Interface edits in a minibinder against a MarR family regulator

The site on this MarR family transcriptional regulator posed a mixed chemical problem: nonpolar side chains lay among exposed backbone groups, acidic residues and arginines. A binder had to cover the nonpolar surface while compensating polar groups for the water they lost.

Target sequence: MTRTSTAPARPDTPDAPKRPATQADLASQLRMGILRVSRRLRAERSGRLTEAQYCVLADLKTQGPMTPSELAEREQVQPPSMTRTVAGLADAGLVSRSEHPEDRRQVLVSLSDAGREVVVATRRRRDAWLARRIAALSADERRTLADAAVILRRIAAE

Starting 66-residue minibinder: GIEEYKEISKIVLEKLKEEILNSDMSENRKEFLISQMEALYEGAESEEQYIEFLNFMKAVYKDNFA

Backbone model:
């Protein structure tokens, strides 16, 4: 099968993302773009931690000490799975466990200094990856992304 | 520069590995910490990444030996 093809320059190239024409197109394209960027950010890690382990450390850095039940609820995983994740992190010295101040039957999980450094380093690496991609954009594109970042944080907070 | 950080980081890595191996930590913690320290050192490609390594080393030392 033979066809004549004249591929236009960007943005008219047939394989390039097209500006969304409707609200439904916008939602679909945002979902695809966000998920693809998130996947690339998650690949930016170092060492031996799983993403599940990293997410627990990040929650603890953001929220402060939490019980395993609160962590399981936040991460949307089953309690036995979170118990194993926390135990592995504690064994590695990245979290510590202490008595809950309000209920001695409960355990509070807290970051160690090493656990805090893992979160800081991972966030820095992920931000650096994204900053390199942003540096290749036009000034107008960076301005658009700055506005989009504010909007996305607002949407995610609802 | 980067060569100076690399040389300092190697000295620090070897010293803390010795402290960990001689400690009463569980064998699992020893293996995890040493593996993580080595991965960060071997993977460092910039001054900033050597500083990340050194910050992790300081944190491990403070958590376990200070």
């Amino acid at each position: 099968m033979t066809r004549t093809s004249t591929a236009p320059a960007r943005p008219d190239t047939p394989d390039a993302p097209k500006r969304p024409a409707t609200q439904a197109d916008l939602a679909s394209q945002l979902r695809m773009g966000i998920l693809r960027v998130s996947r690339r950010l998650r690949a930016e890690r170092s060492g031996r931690l799983t993403e599940a382990q990293y997410c627990v450390l990040a929650d603890l850095k953001t929220q402060g000490p939490m019980t395993p039940s609160e962590l399981a609820e936040r991460e949307q995983v089953q309690p036995p799975s979170m118990t194993r994740t926390v135990a592995g992190l504690a064994d590695a010295g990245l979290v510590s466990r202490s008595e809950h101040p309000e209920d001695r039957r409960q355990v509070l999980v807290s970051l160690s200094d090493a656990g805090r450094e893992v979160v800081v380093a991972t966030r820095r690496r992920r931000d650096a990856w994204l900053a390199r991609r942003i540096a290749a954009l036009s000034a107008d594109e960076r301005r658009t992304l700055a506005d989009a970042a504010v909007i996305l944080r607002r949407i995610a907070a609802e | 520069g980067i060569e100076e950080y690399k040389e300092i980081s190697k000295i620090v890595l070897e010293k803390l590995k010795e402290e960990i191996l001689n400690s009463d930590m569980s064998e699992n913690r020893k293996e995890f910490l040493i593996s993580q320290m080595e991965a960060l050192y071997e993977g460092a490609e910039s001054e900033e990444q050597y500083i990340e390594f050194l910050n992790f080393m300081k944190a491990v030392y403070k958590d376990n030996f200070a």

All structures and binding changes were computed, not measured in the laboratory. Each variant was made from, and compared with, the best design so far, called the parent. Edits always refer to the binder, which met the target through its second and third helices.

1. The binder bearing R29->A, E48->D and N55->S was predicted to engage the target less tightly than the parent. In the parent, R29 hydrogen-bonded to the backbone of target A90 and D91, E48 formed a salt bridge with target R124, and N55 grazed target E117. Shorter side chains may have fallen out of reach, but the variant could not be placed reliably, and it was dropped.

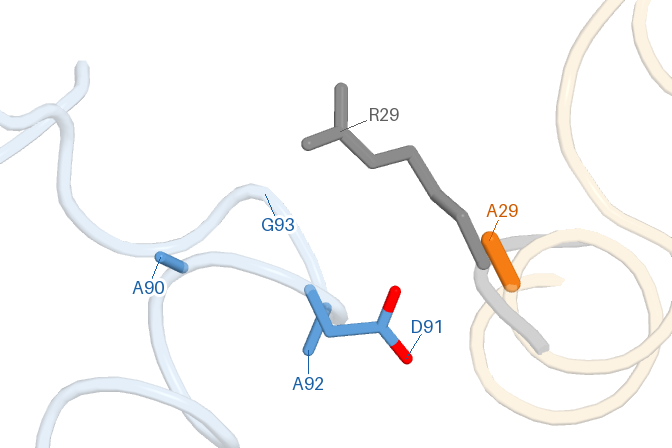
R29->A near target A90, D91 and A92, with the old side chain gray, the new one orange and target residues blue. Each close-up shows one of several predicted models, with close polar atoms joined by dashes; the text counts only contacts that most of the models share.

2. For predicted binding, D63->R was detrimental, and the parent was kept. Binder D63, in helix 3, had hydrogen-bonded to target S112 and the backbone of target D113 and A114. Arginine removed a like-charge pairing with target D113, but probably could not replace aspartate as a hydrogen-bond acceptor. Its own contacts remained uncertain.

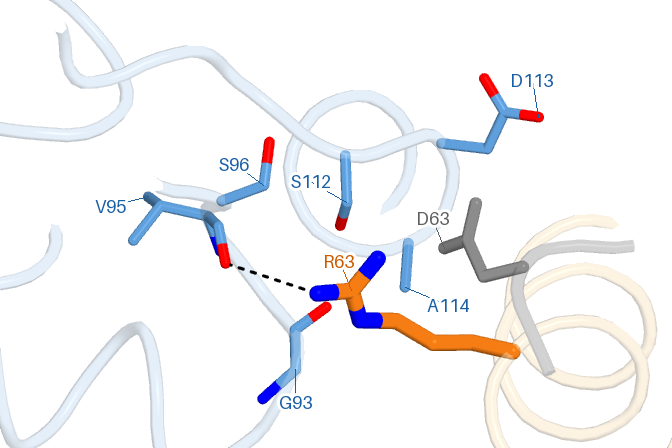
D63->R near target S112, D113 and A114.

3. The computed change in binding for R29->E, F32->Y and E48->D was a large decrease, and the parent stood. No dependable pose emerged. Glutamate could not donate binder R29's hydrogen bonds, and tyrosine added a hydroxyl where binder F32 lay against target L49, A92 and L94. Either change, or the shorter acid facing target R124, could have contributed.

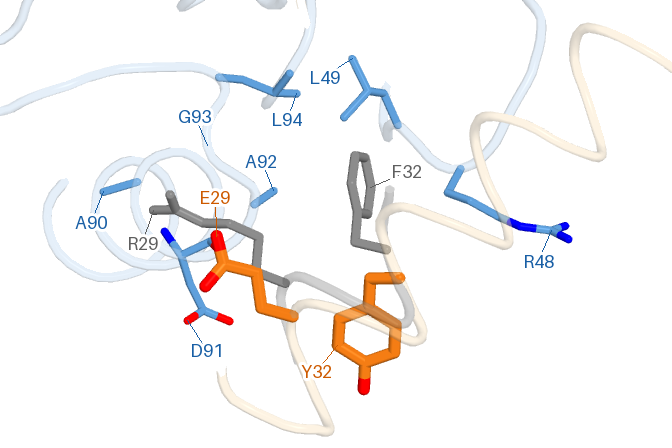
F32->Y and R29->E near target L49, D91, A92 and L94.

4. Versus the parent, Q36->L was predicted to bind far better. In helix 2, glutamine had touched target G47 and hydrogen-bonded to the backbone of target R48, whereas leucine rested against target S46 and V118. Binder E31 gained a salt bridge to target R48, binder S35 bonded to that residue's backbone, and binder F32 reached target Q53, although binder E52 lost its bridge to target R125. The benefit may have come from this wider resettling as much as from leucine itself. This variant became the parent.

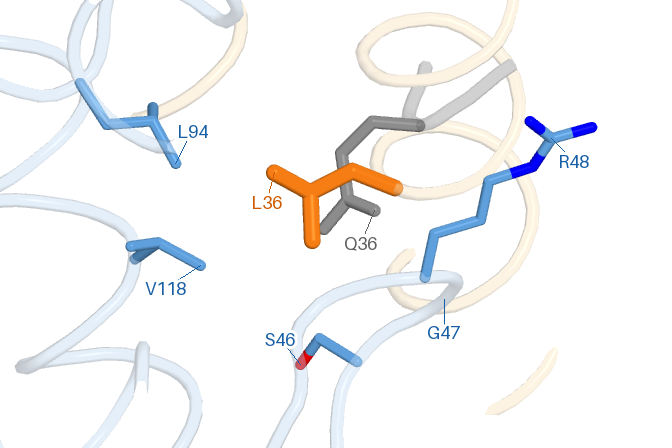
Q36->L near target S46, G47, R48 and V118.

5. The modelled interface after E31->A, L36->Q and Q49->F was plausibly more stable. The restored glutamine kept the contact with target V118 and hydrogen-bonded to the backbone of target S46. In helix 3, binder F49 spread across target R124, R125 and A128, where glutamine had met only R125. These gains apparently outweighed losses that included binder E31's salt bridge, though no edit could be credited alone. All three were carried forward.

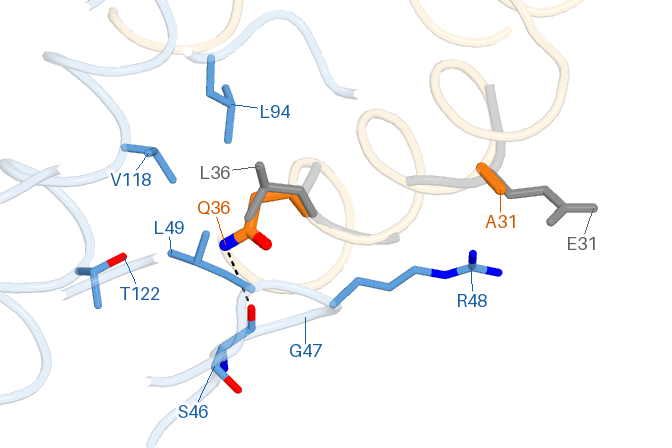
L36->Q and E31->A near target S46, R48 and V118.

6. With F53->S and F65->L, the predicted binding outlook was positive. Neither helix 3 position held a steady contact with the target before or after, so the contacts did not explain the gain. Both edits entered the parent.

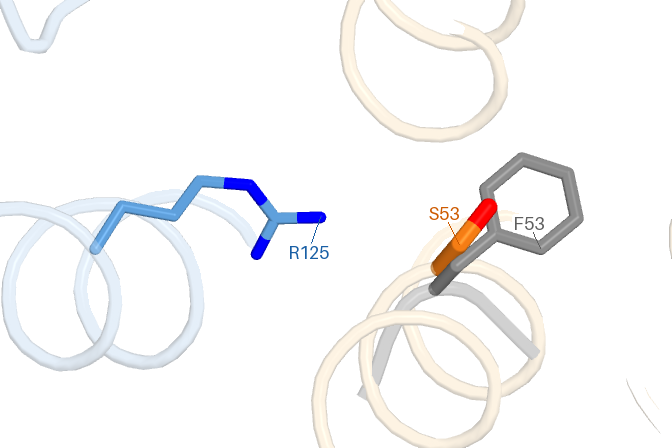
F53->S shown with target R125.

7. The binder bearing L33->G, E48->K and A59->D was predicted to engage the target far less tightly, and was discarded. Its placement was unresolved, but the parent suggested several causes. Lysine reversed the charge facing target R124, and aspartate put an acid where binder A59 had fitted against target D113 and A114. Binder L33 had made little contact, but glycine there may have destabilized helix 2.

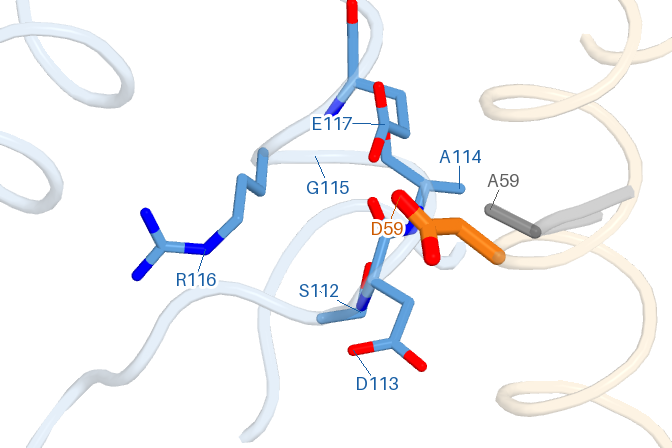
A59->D near target D113, A114 and E117.

8. For predicted binding, F32->Y was detrimental, and phenylalanine was retained. Tyrosine still lay against target R48, L49 and A92 and added a hydrogen bond to target Q53, but lost contact with target L94. Binder E52 also parted from target V120. The new polar bond seemingly did not repay the lost nonpolar packing.

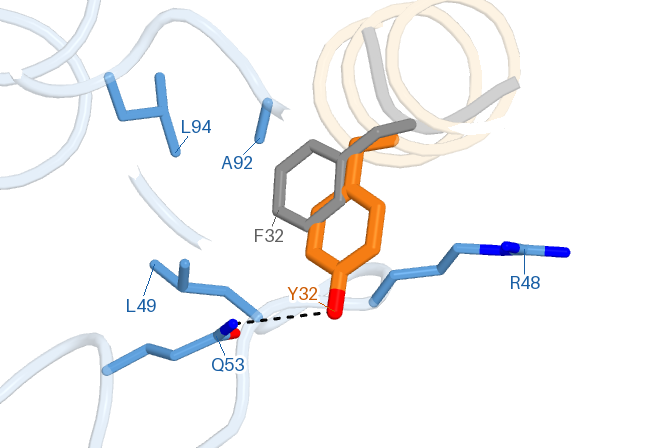
F32->Y near target L49, Q53, A92 and L94.

9. The computed change in binding for Q36->T, E48->D and E52->I was a decrease, leaving the parent unchanged. Threonine lost the hydrogen bond to the backbone of target S46, and aspartate scarcely reached target R124. Isoleucine stayed against target A121 and R124 but could not reproduce glutamate's salt bridges to target R124 and R125. Reach and charge may both have mattered.

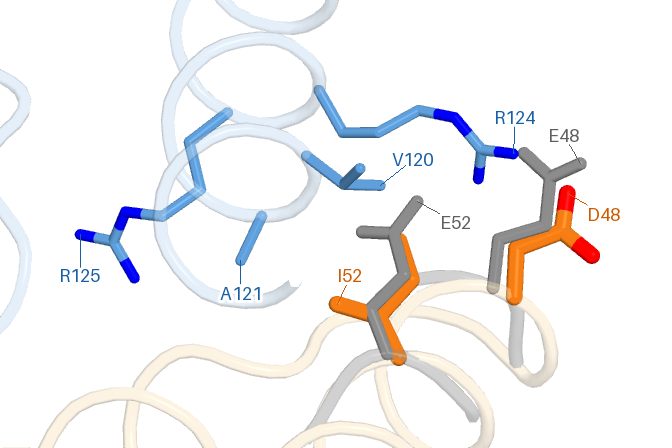
E52->I and E48->D near target V120, A121, R124 and R125.

10. Versus the parent, D63->N was predicted to bind far worse, and was not kept. Although similar in size to aspartate, asparagine only brushed target S112, D113 and A114, and the hydrogen bonds disappeared. Together with variant 2, this suggested that the serine and backbone amides at the start of this target helix favored a carboxylate, despite the neighboring acid.

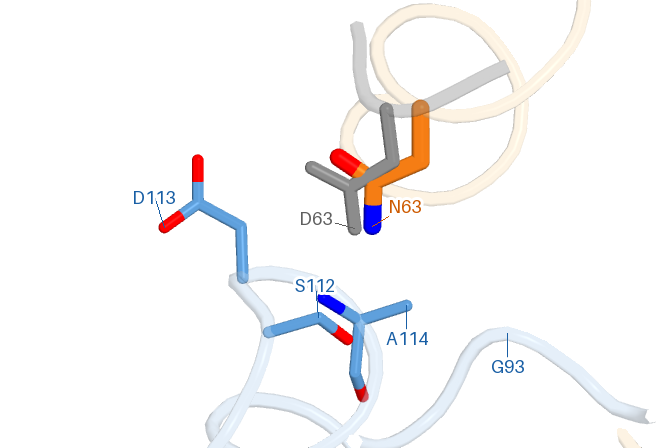
D63->N near target G93, S112, D113 and A114.

11. The modelled interface after F32->D and F49->Q was plausibly far less stable, so the parent remained. The edits removed one ring from target L49, A92 and L94 and another from target R124, R125 and A128. Burying a charge in the first, nonpolar patch was probably costly, although no reliable pose was available to support this.

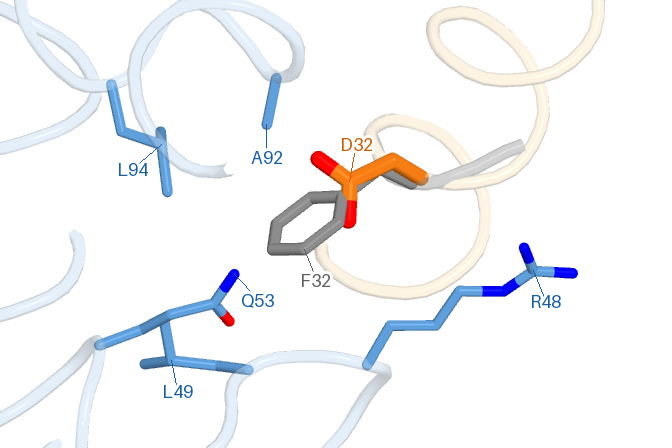
F32->D near target R48, L49, A92 and L94.

12. With R29->S, E52->K and A59->K, the predicted binding outlook was strongly negative, and the variant was set aside. Its contacts could not be assigned. Judging from the parent, serine was too short to reach the backbone of target A90 and D91, and binder K52 faced repulsion from target R124 and R125. Binder K59 may have been too bulky beside target D113 and A114, despite a complementary charge.

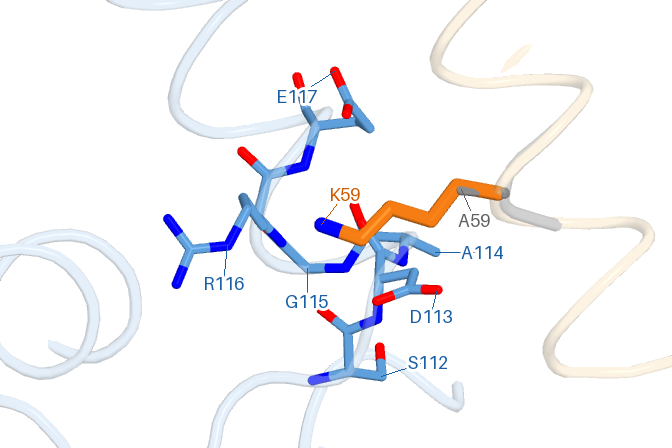
A59->K near target D113, A114 and E117.

13. The binder bearing N55->Q and F56->W was predicted to engage the target far less tightly, and was not retained. Binder N55 had rested on target E117, and binder F56 on target A114, E117 and V118. Both replacements were larger and may have crowded a close fit, but the resulting geometry was uncertain.

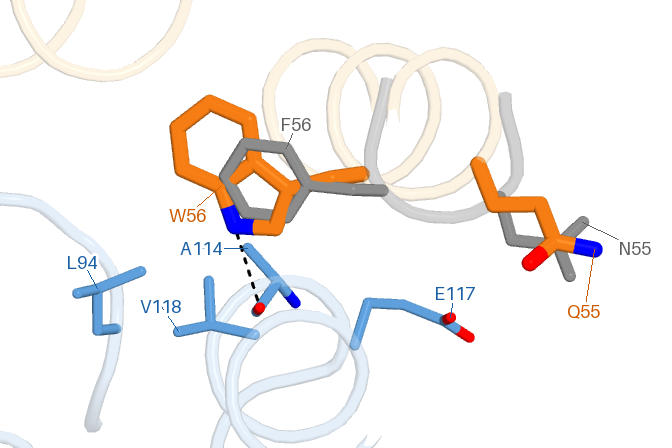
F56->W and N55->Q near target A114, E117 and V118.

14. For predicted binding, E47->K with F49->Q was about neutral, and the parent was kept. Binder position 47 had no steady target contact with either charge. Binder Q49 gave up the ring's contacts with target R124 and A128 but stayed against target R125, adding a backbone hydrogen bond to it. The ring therefore seemed dispensable, which pointed to F32->D as the main liability in variant 11.

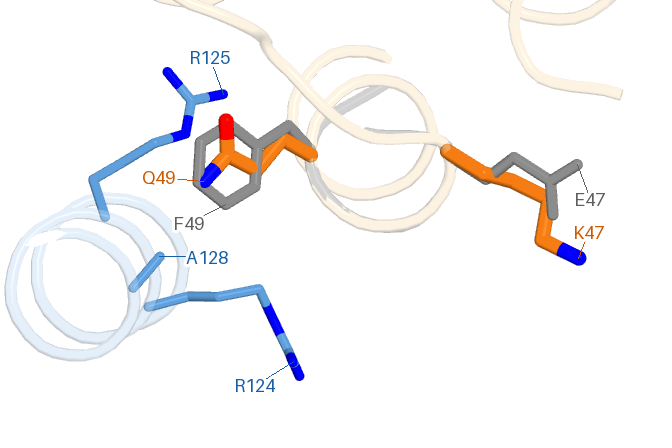
F49->Q and E47->K shown with target R124, R125 and A128.

15. The computed change in binding for E48->F and E52->M was a large decrease, and neither edit was kept. Phenylalanine lay against target R124, and methionine preserved the packing with target V120, A121 and R124. However, both positions lost their salt bridges, and binder L40 separated from target R125. Nonpolar contact apparently could not substitute for charge pairing with these arginines.

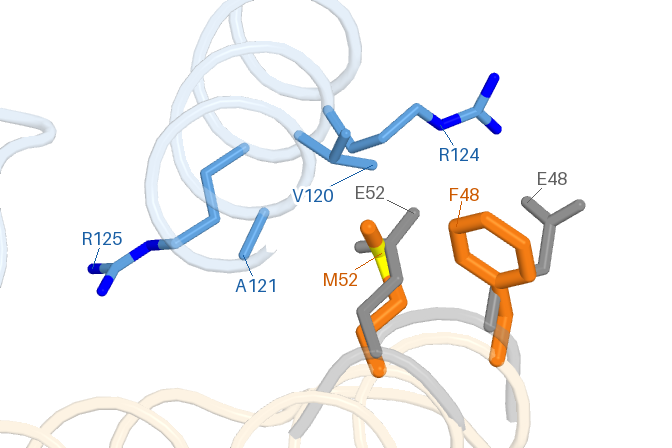
E52->M and E48->F near target V120, A121, R124 and R125.

16. Versus the parent, A31->K with S35->A was predicted to bind far worse, and was dropped. Local contacts changed little: binder position 31 still skimmed target R48, and position 35 still lay against it. Binder Q36 gained a bond to that arginine's backbone, while binder A39, L40 and E52 lost packing contacts. Repulsion between lysine and target R48, or loss of the serine hydroxyl, may have shifted helix 2.

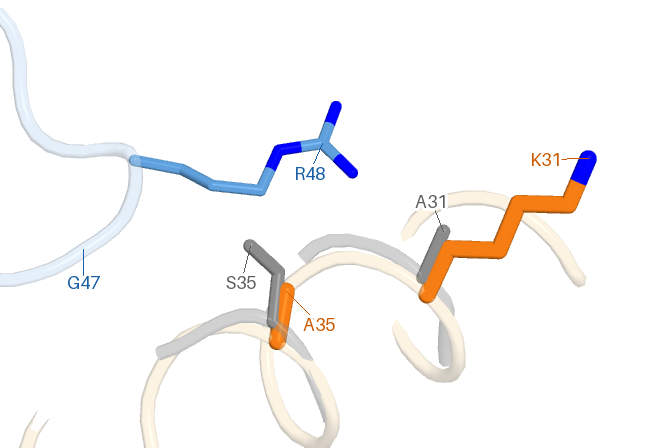
S35->A and A31->K near target G47 and R48.

The best design was variant 6, which differed from the start by E31->A, Q49->F, F53->S and F65->L. It was predicted to bind far better than the starting design, and its interface was modelled with confidence.

Final sequence: GIEEYKEISKIVLEKLKEEILNSDMSENRKAFLISQMEALYEGAESEEFYIESLNFMKAVYKDNLA

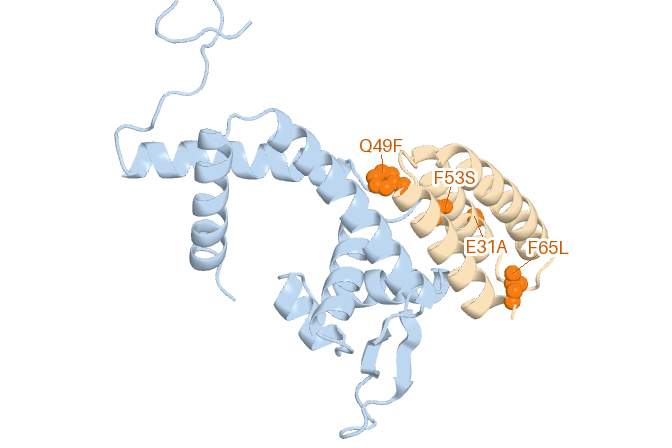
The final complex, with the target pale blue, the binder pale orange and side chains that differ from the start as orange spheres.

Overall, the predictions favored a nonpolar center flanked by specific polar contacts. The clearest preferences, each isolated by single edits, were phenylalanine at binder position 32, against target L49, A92 and L94, and aspartate at binder position 63, beside target S112 to A114. Combined edits supported binder E48 and E52 opposite target R124 and R125, binder R29 at the backbone of target A90 and D91, and a close fit of binder N55, F56 and A59 along target D113 to V118. Binder position 36 accommodated leucine or glutamine in contact with target V118, and binder position 49 accepted phenylalanine or glutamine. The predictions disfavored polar groups at binder position 32, loss of the carboxylate at 63, and variants that shortened, neutralized or reversed the acids at 48 and 52, enlarged 55, 56 or 59, or paired lysine at 31 with alanine at 35.